Designing a small helical binder for a HEPN domain

A binder for this site has to reconcile two kinds of chemistry. The target, a HEPN AbiU2-like domain-containing protein from Betaproteobacteria, presents greasy phenylalanines and leucines alongside charged side chains and polar loops. Covering the greasy ones is favorable, but any polar group buried with them loses its water and needs a new partner.

The target sequence: MPPLSIPQTGLDWNWAYLVLGRALYVACEFEGQCRSLAFILKLNEPQPGGRSDDAFFEALTKLVNKYRLNDFNTLIAGRAKLAEDYVDMLDAAREARNYVAHEAAEELDRLAKLTGGFDQWREIMASKLRDIGLGRLIVAILLSRNSAEETPLREDINAYRETIESWALSRSA

The starting design, a 75-residue minibinder: GMTKAEKEMEELLEEMEKAVKSGDEEEAFRLWDEIMEVWREYGGPEELRRALAKIIYKYYDAVVEVLTRYEKSRR

The predicted pose of the binder on its target:
């Protein structure tokens, strides 16, 4: 049985720990925005008889307190009537968020033992960050359609994807 | 211009946000109850419901804070 693990140190390891934190921040921000989109979609649901009831307000409370990312994405896909390609992009973002939250650190440990393993891990993390970024952009567009938020400009969309990936993978702090 | 319902909803949400920021939970819960009554009264017709929903979403962070604490206070 392996003993208690003490975190490694060194230039590559310290960079990787930084990347894990940055990627987790991006993944959690994505989940939070999915929750906010699910919330306004729930508010916009037609009400039977034109009047809300106690069950509706309990559902809002449950959405805020009990729902997970998969629940938000299921609601978003159904209520926004997304095309299958956009549903696939949201699913890829959810899977990437799950990788960042649950798998990325263990994979770092495994890959760091291999020649070129930090570069390989970097490429995996870059792929996950791109997937989350695309899902986040879909959510931003849907928020602009369902709230007073402005539609993102094309330039802002392109800048977001490049900036987040570059920032998260940067070796400088 | 804004309807009477929209103005009332915005005023209640603004006051609720202040109560949340100052930590006045009792006032925040009371204001949320009033917000729910405005929604119940006026939130049926689609056009007004969507307008009120946009106002509520403007204060999303405060609403989430109240809904999170509301669940705990009921236990």
């Amino acid at each position: 049985m392996p003993p208690l693990s003490i975190p490694q140190t060194g230039l590559d390891w310290n960079w990787a720990y930084l990347v894990l934190g940055r990627a987790l921040y991006v993944a959690c921000e994505f989940e939070g925005q999915c929750r906010s989109l699910a919330f306004i979609l729930k508010l916009n649901e037609p009400q039977p008889g034109g009047r809300s009831d106690d069950a509706f307000f309990e559902a809002l409370t449950k959405l805020v307190n009990k729902y997970r990312l998969n629940d938000f994405n299921t609601l978003i896909a159904g209520r926004a009537k997304l095309a299958e390609d956009y549903v696939d992009m949201l699913d890829a973002a959810r899977e990437a968020r799950n990788y960042v939250a649950h798998e990325a650190a263990e994979e770092l440990d495994r890959l760091a033992k291999l020649t070129g393993g930090f570069d390989q891990w970097r490429e995996i993390m870059a792929s996950k960050l791109r997937d989350i970024g695309l899902g986040r952009l879909i959510v931003a567009i849907l928020l602009s359609r369902n709230s007073a938020e402005e539609t993102p400009l094309r330039e802002d969309i392109n800048a977001y994807r490049e900036t987040i990936e570059s920032w998260a993978l940067s070796r400088s702090a | 211009g804004m309807t009477k319902a929209e103005k009332e909803m915005e005023e209640l949400l603004e006051e609720m946000e202040k109560a949340v920021k100052s930590g006045d939970e009792e006032e925040a819960f009371r204001l949320w109850d009033e917000i729910m009554e405005v929604w119940r009264e006026y939130g049926g017709p689609e056009e007004l419901r969507r307008a009120l929903a946009k106002i509520i979403y403007k204060y999303y962070d405060a609403v989430v804070e109240v809904l999170t604490r509301y669940e705990k206070s009921r236990r």

Every structure here is computer-generated, and the effects on binding are predicted from those structures, not measured. Each round mutates the best design so far, the incumbent, and is compared with it. All mutations are in the binder, which meets the target mainly through its second and third helices.

Round one pairs Trp39Arg in the second helix with Glu71Tyr in the third, and they seem to help predicted binding. Trp39 lay against the target's Leu43, Phe56 and Phe57 and hydrogen-bonded to its Ser52; the arginine instead forms a salt bridge with target Asp53. Glu71 rested on the target's Thr61 and Asn65, whereas the tyrosine hydrogen-bonds to target Asp54 and lies across it, Phe57 and Glu58. The binder also shifts, bringing its Trp32 onto that same Phe57. Both new side chains plausibly suit a patch that mixes acids with aromatics, but neither can take sole credit. Both are carried forward.

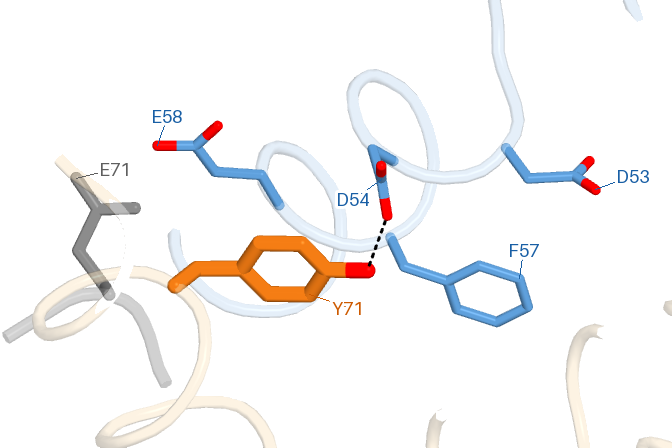
Glu71Tyr near target Asp53, Asp54, Phe57 and Glu58, with the old binder overlaid on the new pose, the old side chain gray, the new one orange and target residues blue. Only one of the repeated predictions is pictured each time, with dashes for its possible hydrogen bonds; the text counts only contacts that most of the models share.

In round two, Trp32Leu in the second helix makes predicted binding stronger. Leucine touches the target's Phe57 just as tryptophan did, but the binder moves again, and its Met36 now reaches target Phe56 and Leu60. A smaller hydrophobic side chain may let the helix settle better on this greasy patch. Binder Arg39 gives up its salt bridge and now hydrogen-bonds to the target's Gln47 and nearby backbone, while binder Tyr71 sits on target Thr61, Asn65 and Lys66. This design becomes the incumbent.

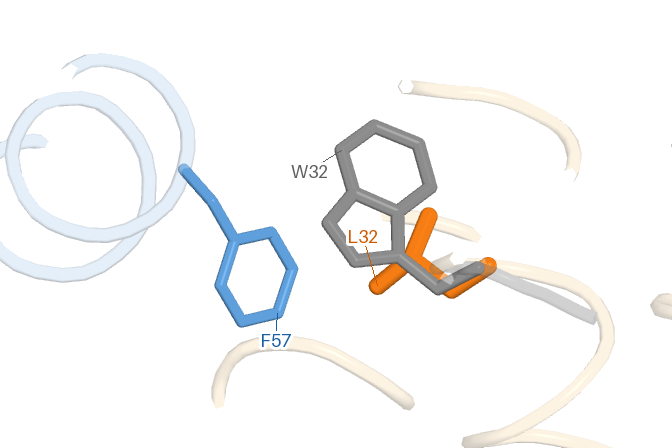
Trp32Leu beside target Phe57, with the old binder overlaid on the new pose.

With Glu37Arg and Tyr60Phe in round three, predicted binding goes down sharply. Glu37, in the second helix, sat near a like charge, the target's Asp53, but the arginine hardly reaches that acid. In the third helix, Phe60 keeps the tyrosine's packing on target Ser36 and Phe39 but has no hydroxyl to hydrogen-bond with target Arg35. That lost bond is a reasonable suspect, though the pairing leaves the blame uncertain. The incumbent stays.

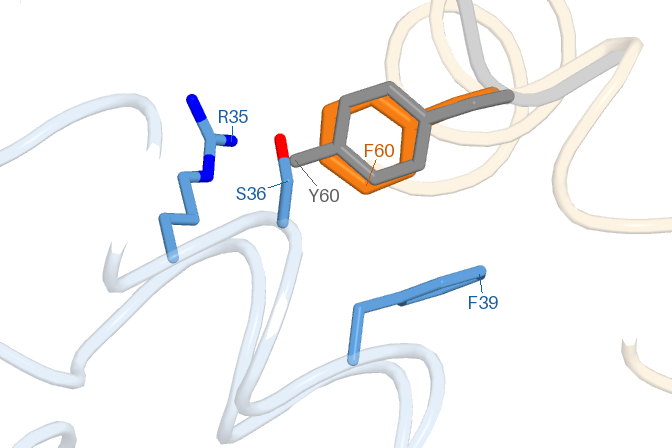
Tyr60Phe with target Arg35, Ser36 and Phe39.

Round four tries Arg50Lys and Tyr71Glu, both in the third helix, which seem to hurt modelled binding badly. Arg50 only brushed the target's Asn44 and Asn146, and lysine brushes just Asn44. The restored Glu71 still meets target Thr61 and Asn65 but loses Lys66, and binder Met36 and Leu67 each lose some packing. A broad ring may cover this spot better than a carboxylate does. Neither mutation is kept.

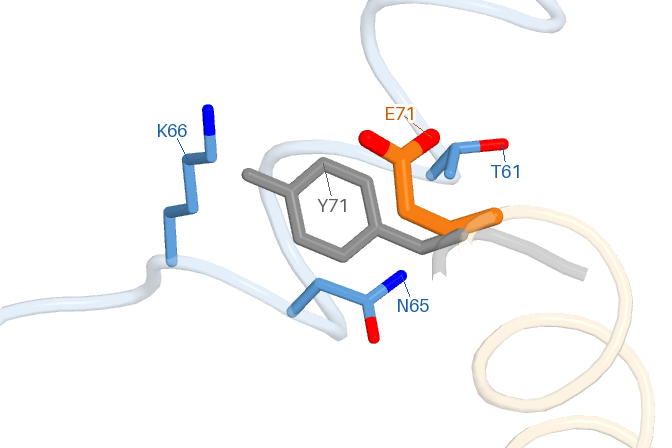
Tyr71Glu with target Thr61, Asn65 and Lys66.

Round five's Lys54Gln makes predicted binding weaker. From the third helix, the lysine lay along the target's Asn146 and Ser147, where a helix runs into a loop. Glutamine reaches only Ser147, so lysine's longer, flexible chain may be what spans the two. Lys54 remains.

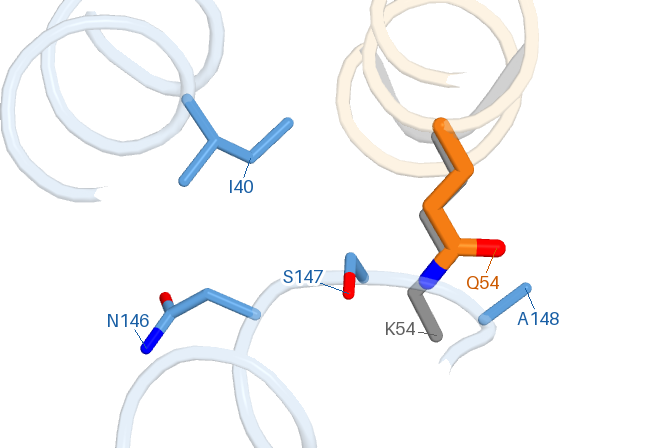
Lys54Gln with target Ile40, Asn146, Ser147 and Ala148.

In round six, with Ala53Asn in the third helix, computed binding goes down. Alanine simply rested on the target's Leu43. Asparagine keeps that contact and adds hydrogen bonds to the Leu43 backbone and to target Asn44. Elsewhere, however, binder Arg39 and Arg49 each lose a bond to the target's backbone, and binder Met36 leaves target Leu60. The larger side chain seems to make its bonds at the expense of its neighbors, and alanine stays.

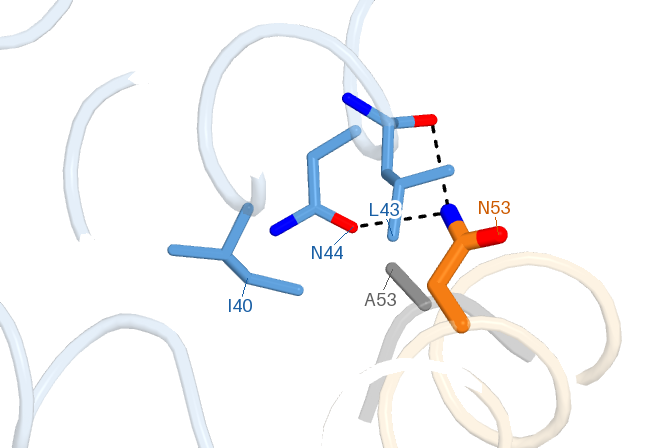
Ala53Asn with target Ile40, Leu43 and Asn44.

Round seven combines Asp33Arg with Tyr60Phe, and the model suggests they hurt binding severely. Asp33, in the second helix, barely grazed the target's Phe57, while the arginine makes a salt bridge with target Asp54. Phe60 again keeps its packing and forfeits the bond to target Arg35. Both designs carrying Phe60 have fallen far, which points toward the missing hydroxyl without isolating it. The pair is dropped.

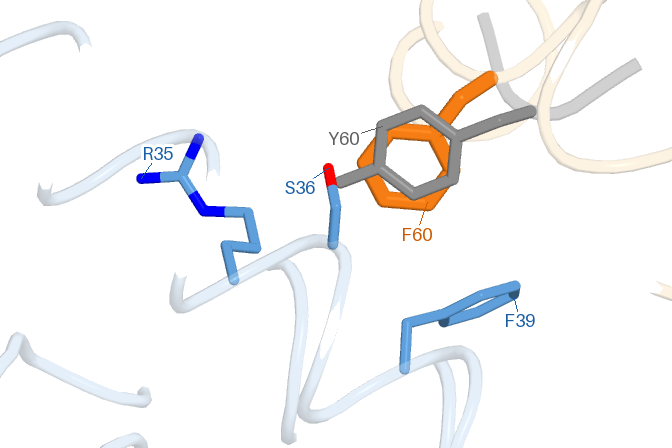
Tyr60Phe beside target Arg35, Ser36 and Phe39.

Leu32Pro and Arg49Phe, in round eight, make predicted binding much weaker. Leu32 covered the target's Phe57. Arg49, in the third helix, hydrogen-bonded to the backbone of target Asn44 and lay along Asn44, Glu45 and Pro46. The variant has no reliable placement, so its contacts cannot be read. Proline tends to disrupt helices and phenylalanine's ring cannot make arginine's bond, so either could be responsible. The incumbent holds.

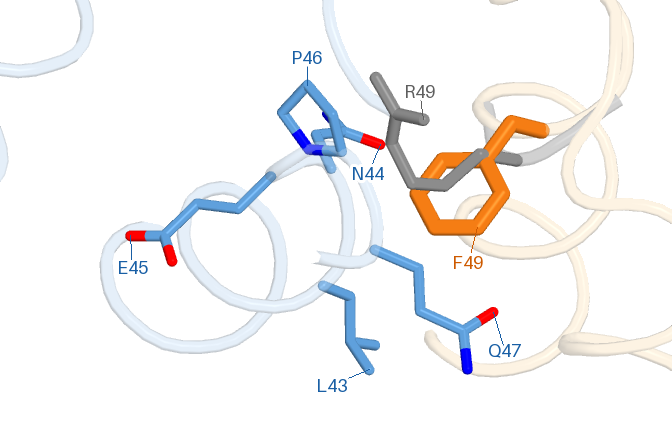
Arg49Phe with the target stretch from Leu43 to Gln47.

With Leu67Phe in round nine, expected binding drops steeply. This third-helix leucine nestled among the target's Phe57, Leu60, Thr61 and Val64, with its backbone bonded to target Asn65. With phenylalanine, the model cannot settle on a complex. Both residues are hydrophobic, so the likely problem is shape, with a rigid ring too large for the hollow. Leucine is retained.

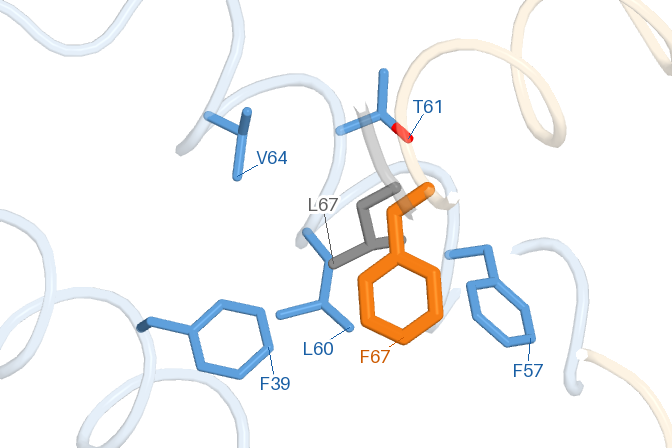
Leu67Phe among target Phe39, Phe57, Leu60, Thr61 and Val64.

Round ten's Tyr57Leu seems to do heavy damage to predicted binding. From the third helix, the tyrosine stretched across the target's Ser36, Ile40, Leu143 and Ser147 and hydrogen-bonded to its Glu149. Leucine touches only Ile40. This spot appears to need both the ring's reach and its polar tip, so Tyr57 stays.

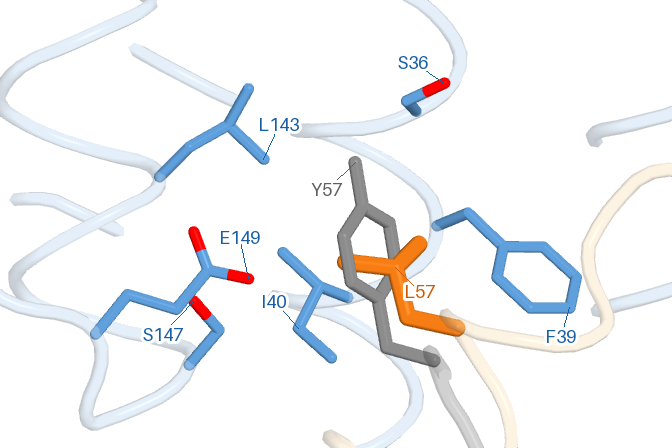
Tyr57Leu with target Ser36, Phe39, Ile40, Leu143, Ser147 and Glu149.

Round eleven tests Arg50Lys alone, which makes modelled binding weaker. As before, the faint touch on target Asn146 disappears and binder Met36 comes off target Phe56, although such small changes explain little. The loss is milder than in round four, suggesting that removing Tyr71 added to the damage there. Arg50 is kept.

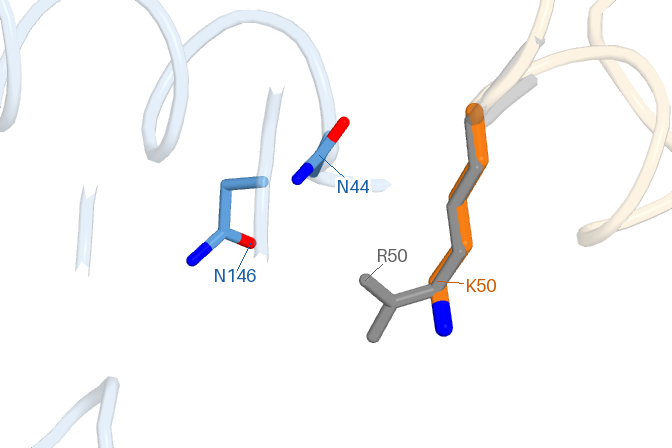
Arg50Lys near target Asn44 and Asn146.

In round twelve, with Glu37Asp and Tyr60Asp, predicted binding falls a long way, and no dependable pose emerges. Position 37 keeps the negative charge that sat near the target's Asp53. Position 60 trades its ring for a short acid, which might in principle pair with target Arg35 but would cover target Phe39 poorly. The two effects cannot be separated, and both mutations are discarded.

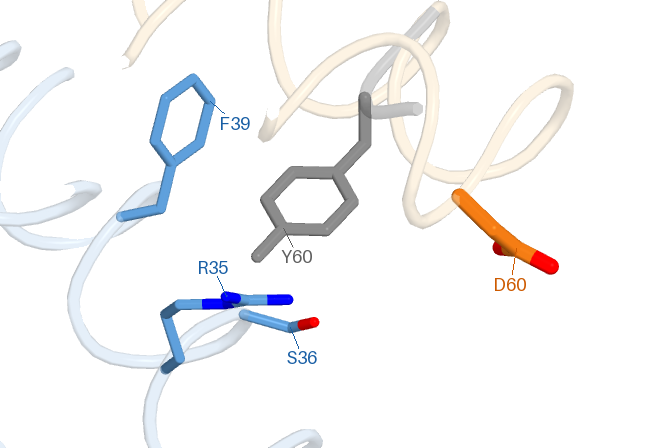
Tyr60Asp overlaid on the incumbent's pose, with target Arg35, Ser36 and Phe39.

Round thirteen's Tyr70Phe, in the third helix, seems to hurt computed binding. Both rings lie against the target's Phe57, and the tyrosine had no hydrogen bond to the target to lose. The contacts do not explain this result. Tyr70 stays.

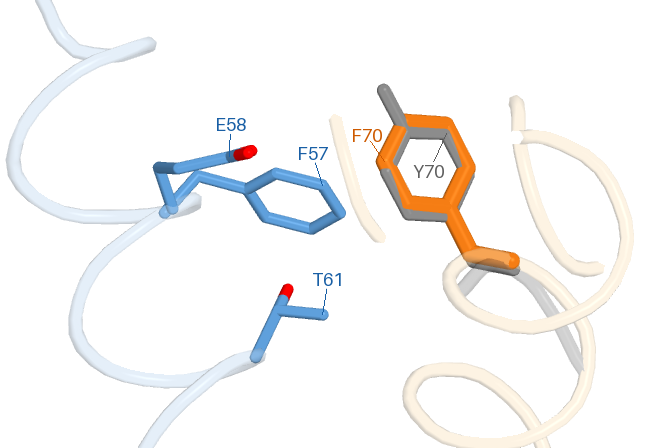
Tyr70Phe with target Phe57, Glu58 and Thr61.

Lys54Tyr, in round fourteen, makes predicted binding far weaker. Where lysine lay along the target's Asn146 and Ser147, tyrosine only skims its Arg145. The binder shifts, and its Met36 and Arg40 lose their packing on target Phe56 and Asp53, respectively. Together with the glutamine result, this suggests a place for a long, slender side chain. The incumbent is unchanged.

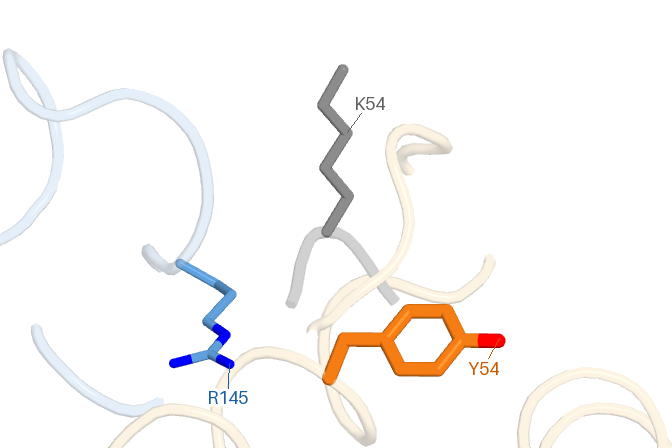
Lys54Tyr near target Arg145, with the old binder overlaid on the new pose.

With Arg49Val and Tyr60Met in round fifteen, expected binding goes down greatly, leaving no trustworthy pose. Valine's side chain cannot replace the arginine's bond to the backbone of target Asn44. Methionine offers neither a ring for target Phe39 nor a hydroxyl for target Arg35. Either loss might be enough, and neither mutation goes forward.

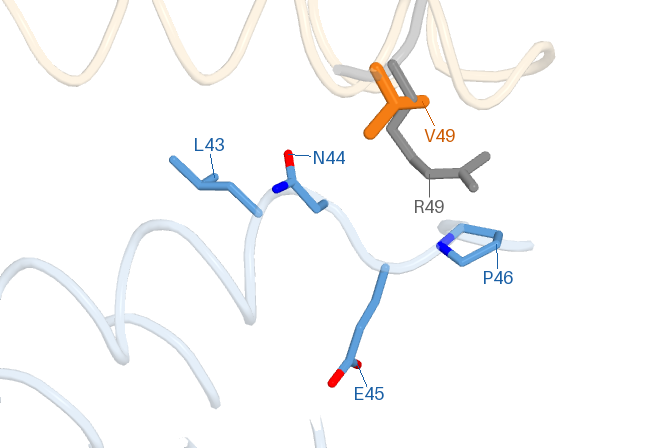
Arg49Val with target Leu43, Asn44, Glu45 and Pro46.

Round sixteen's Arg49Asn seems to hurt predicted binding badly, and again the binder finds no convincing position. Asparagine can donate hydrogen bonds, but it is uncharged and probably too short to follow the target's Asn44, Glu45 and Pro46 as arginine did. That reading also fits the designs with phenylalanine and valine here. Arg49 remains.

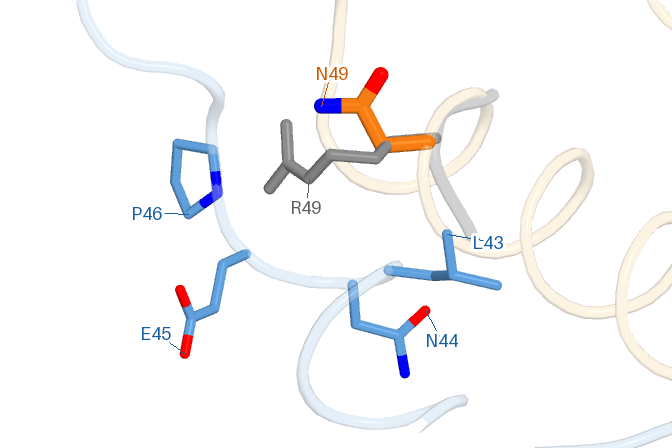
Arg49Asn overlaid on the incumbent's pose, with target Leu43, Asn44, Glu45 and Pro46.

In round seventeen, Tyr60Arg makes modelled binding much weaker. The tyrosine's bond to target Arg35 and its packing on target Ser36 and Phe39 give way to glancing contact with Phe39 and Glu149, and a positive charge near Arg35 may add repulsion. This single mutation shows that position 60 matters by itself, and every replacement tried is consistent with a need for both ring and hydroxyl. Tyr60 stays.

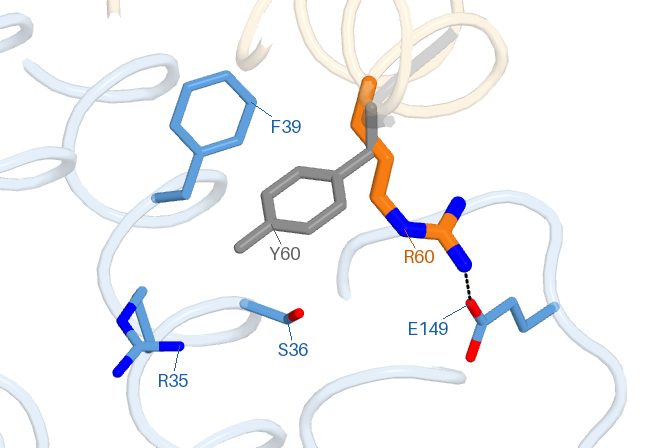
Tyr60Arg with target Arg35, Ser36, Phe39 and Glu149.

With Tyr70Asp in round eighteen, predicted binding plunges, and the model offers no firm pose. The tyrosine rested on the target's Phe57, and a small charged group is probably a poor partner for that ring, especially with target Glu58 next door. Phenylalanine, which kept the aromatic contact, cost less. The mutation is not kept.

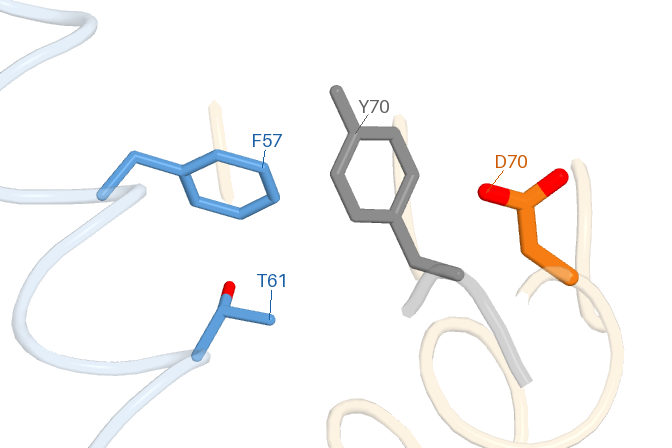
Tyr70Asp overlaid on the incumbent's pose, with target Phe57 and Thr61.

The best design overall comes from round two and carries Trp32Leu, Trp39Arg and Glu71Tyr. It is predicted to bind better than the start, through a confidently modelled interface.

Its sequence: GMTKAEKEMEELLEEMEKAVKSGDEEEAFRLLDEIMEVRREYGGPEELRRALAKIIYKYYDAVVEVLTRYYKSRR

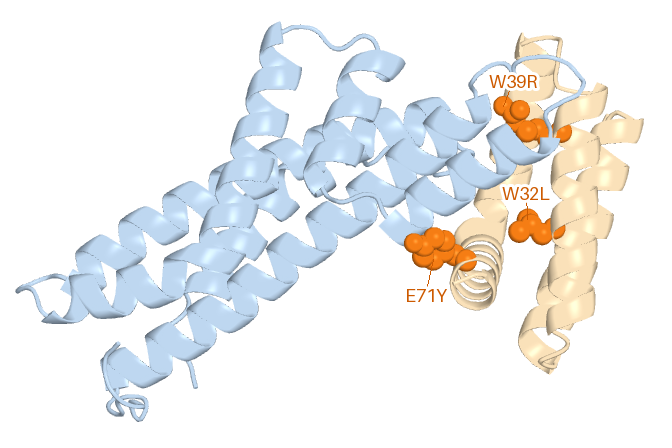
The whole final complex, with the target pale blue, the binder pale orange and the side chains that differ from the start as orange spheres.

For this target, the predictions favor a close-fitting hydrophobic center around its Phe57 and Leu60, supplied by binder Leu32, Met36, Leu67 and Tyr70. They favor tyrosines at binder positions 57 and 60, whose rings cover greasy surface while their hydroxyls reach target Glu149 and Arg35. Along the polar edges they favor long basic side chains: binder Arg49 by target Asn44, binder Lys54 by target Asn146 and Ser147, and binder Arg50, for less obvious reasons. Binder Arg39 and Tyr71 are favored as a pair, and small Ala53 suits the spot against target Leu43.

The predictions argue against extra bulk at binder positions 32, 53 and 67, shorter side chains at 49 and 57, a ring at 54, and a charge in place of Tyr60 or Tyr70. They also counsel against trading existing contacts for a new hydrogen bond or salt bridge, since designs that gained one could still fare worse overall.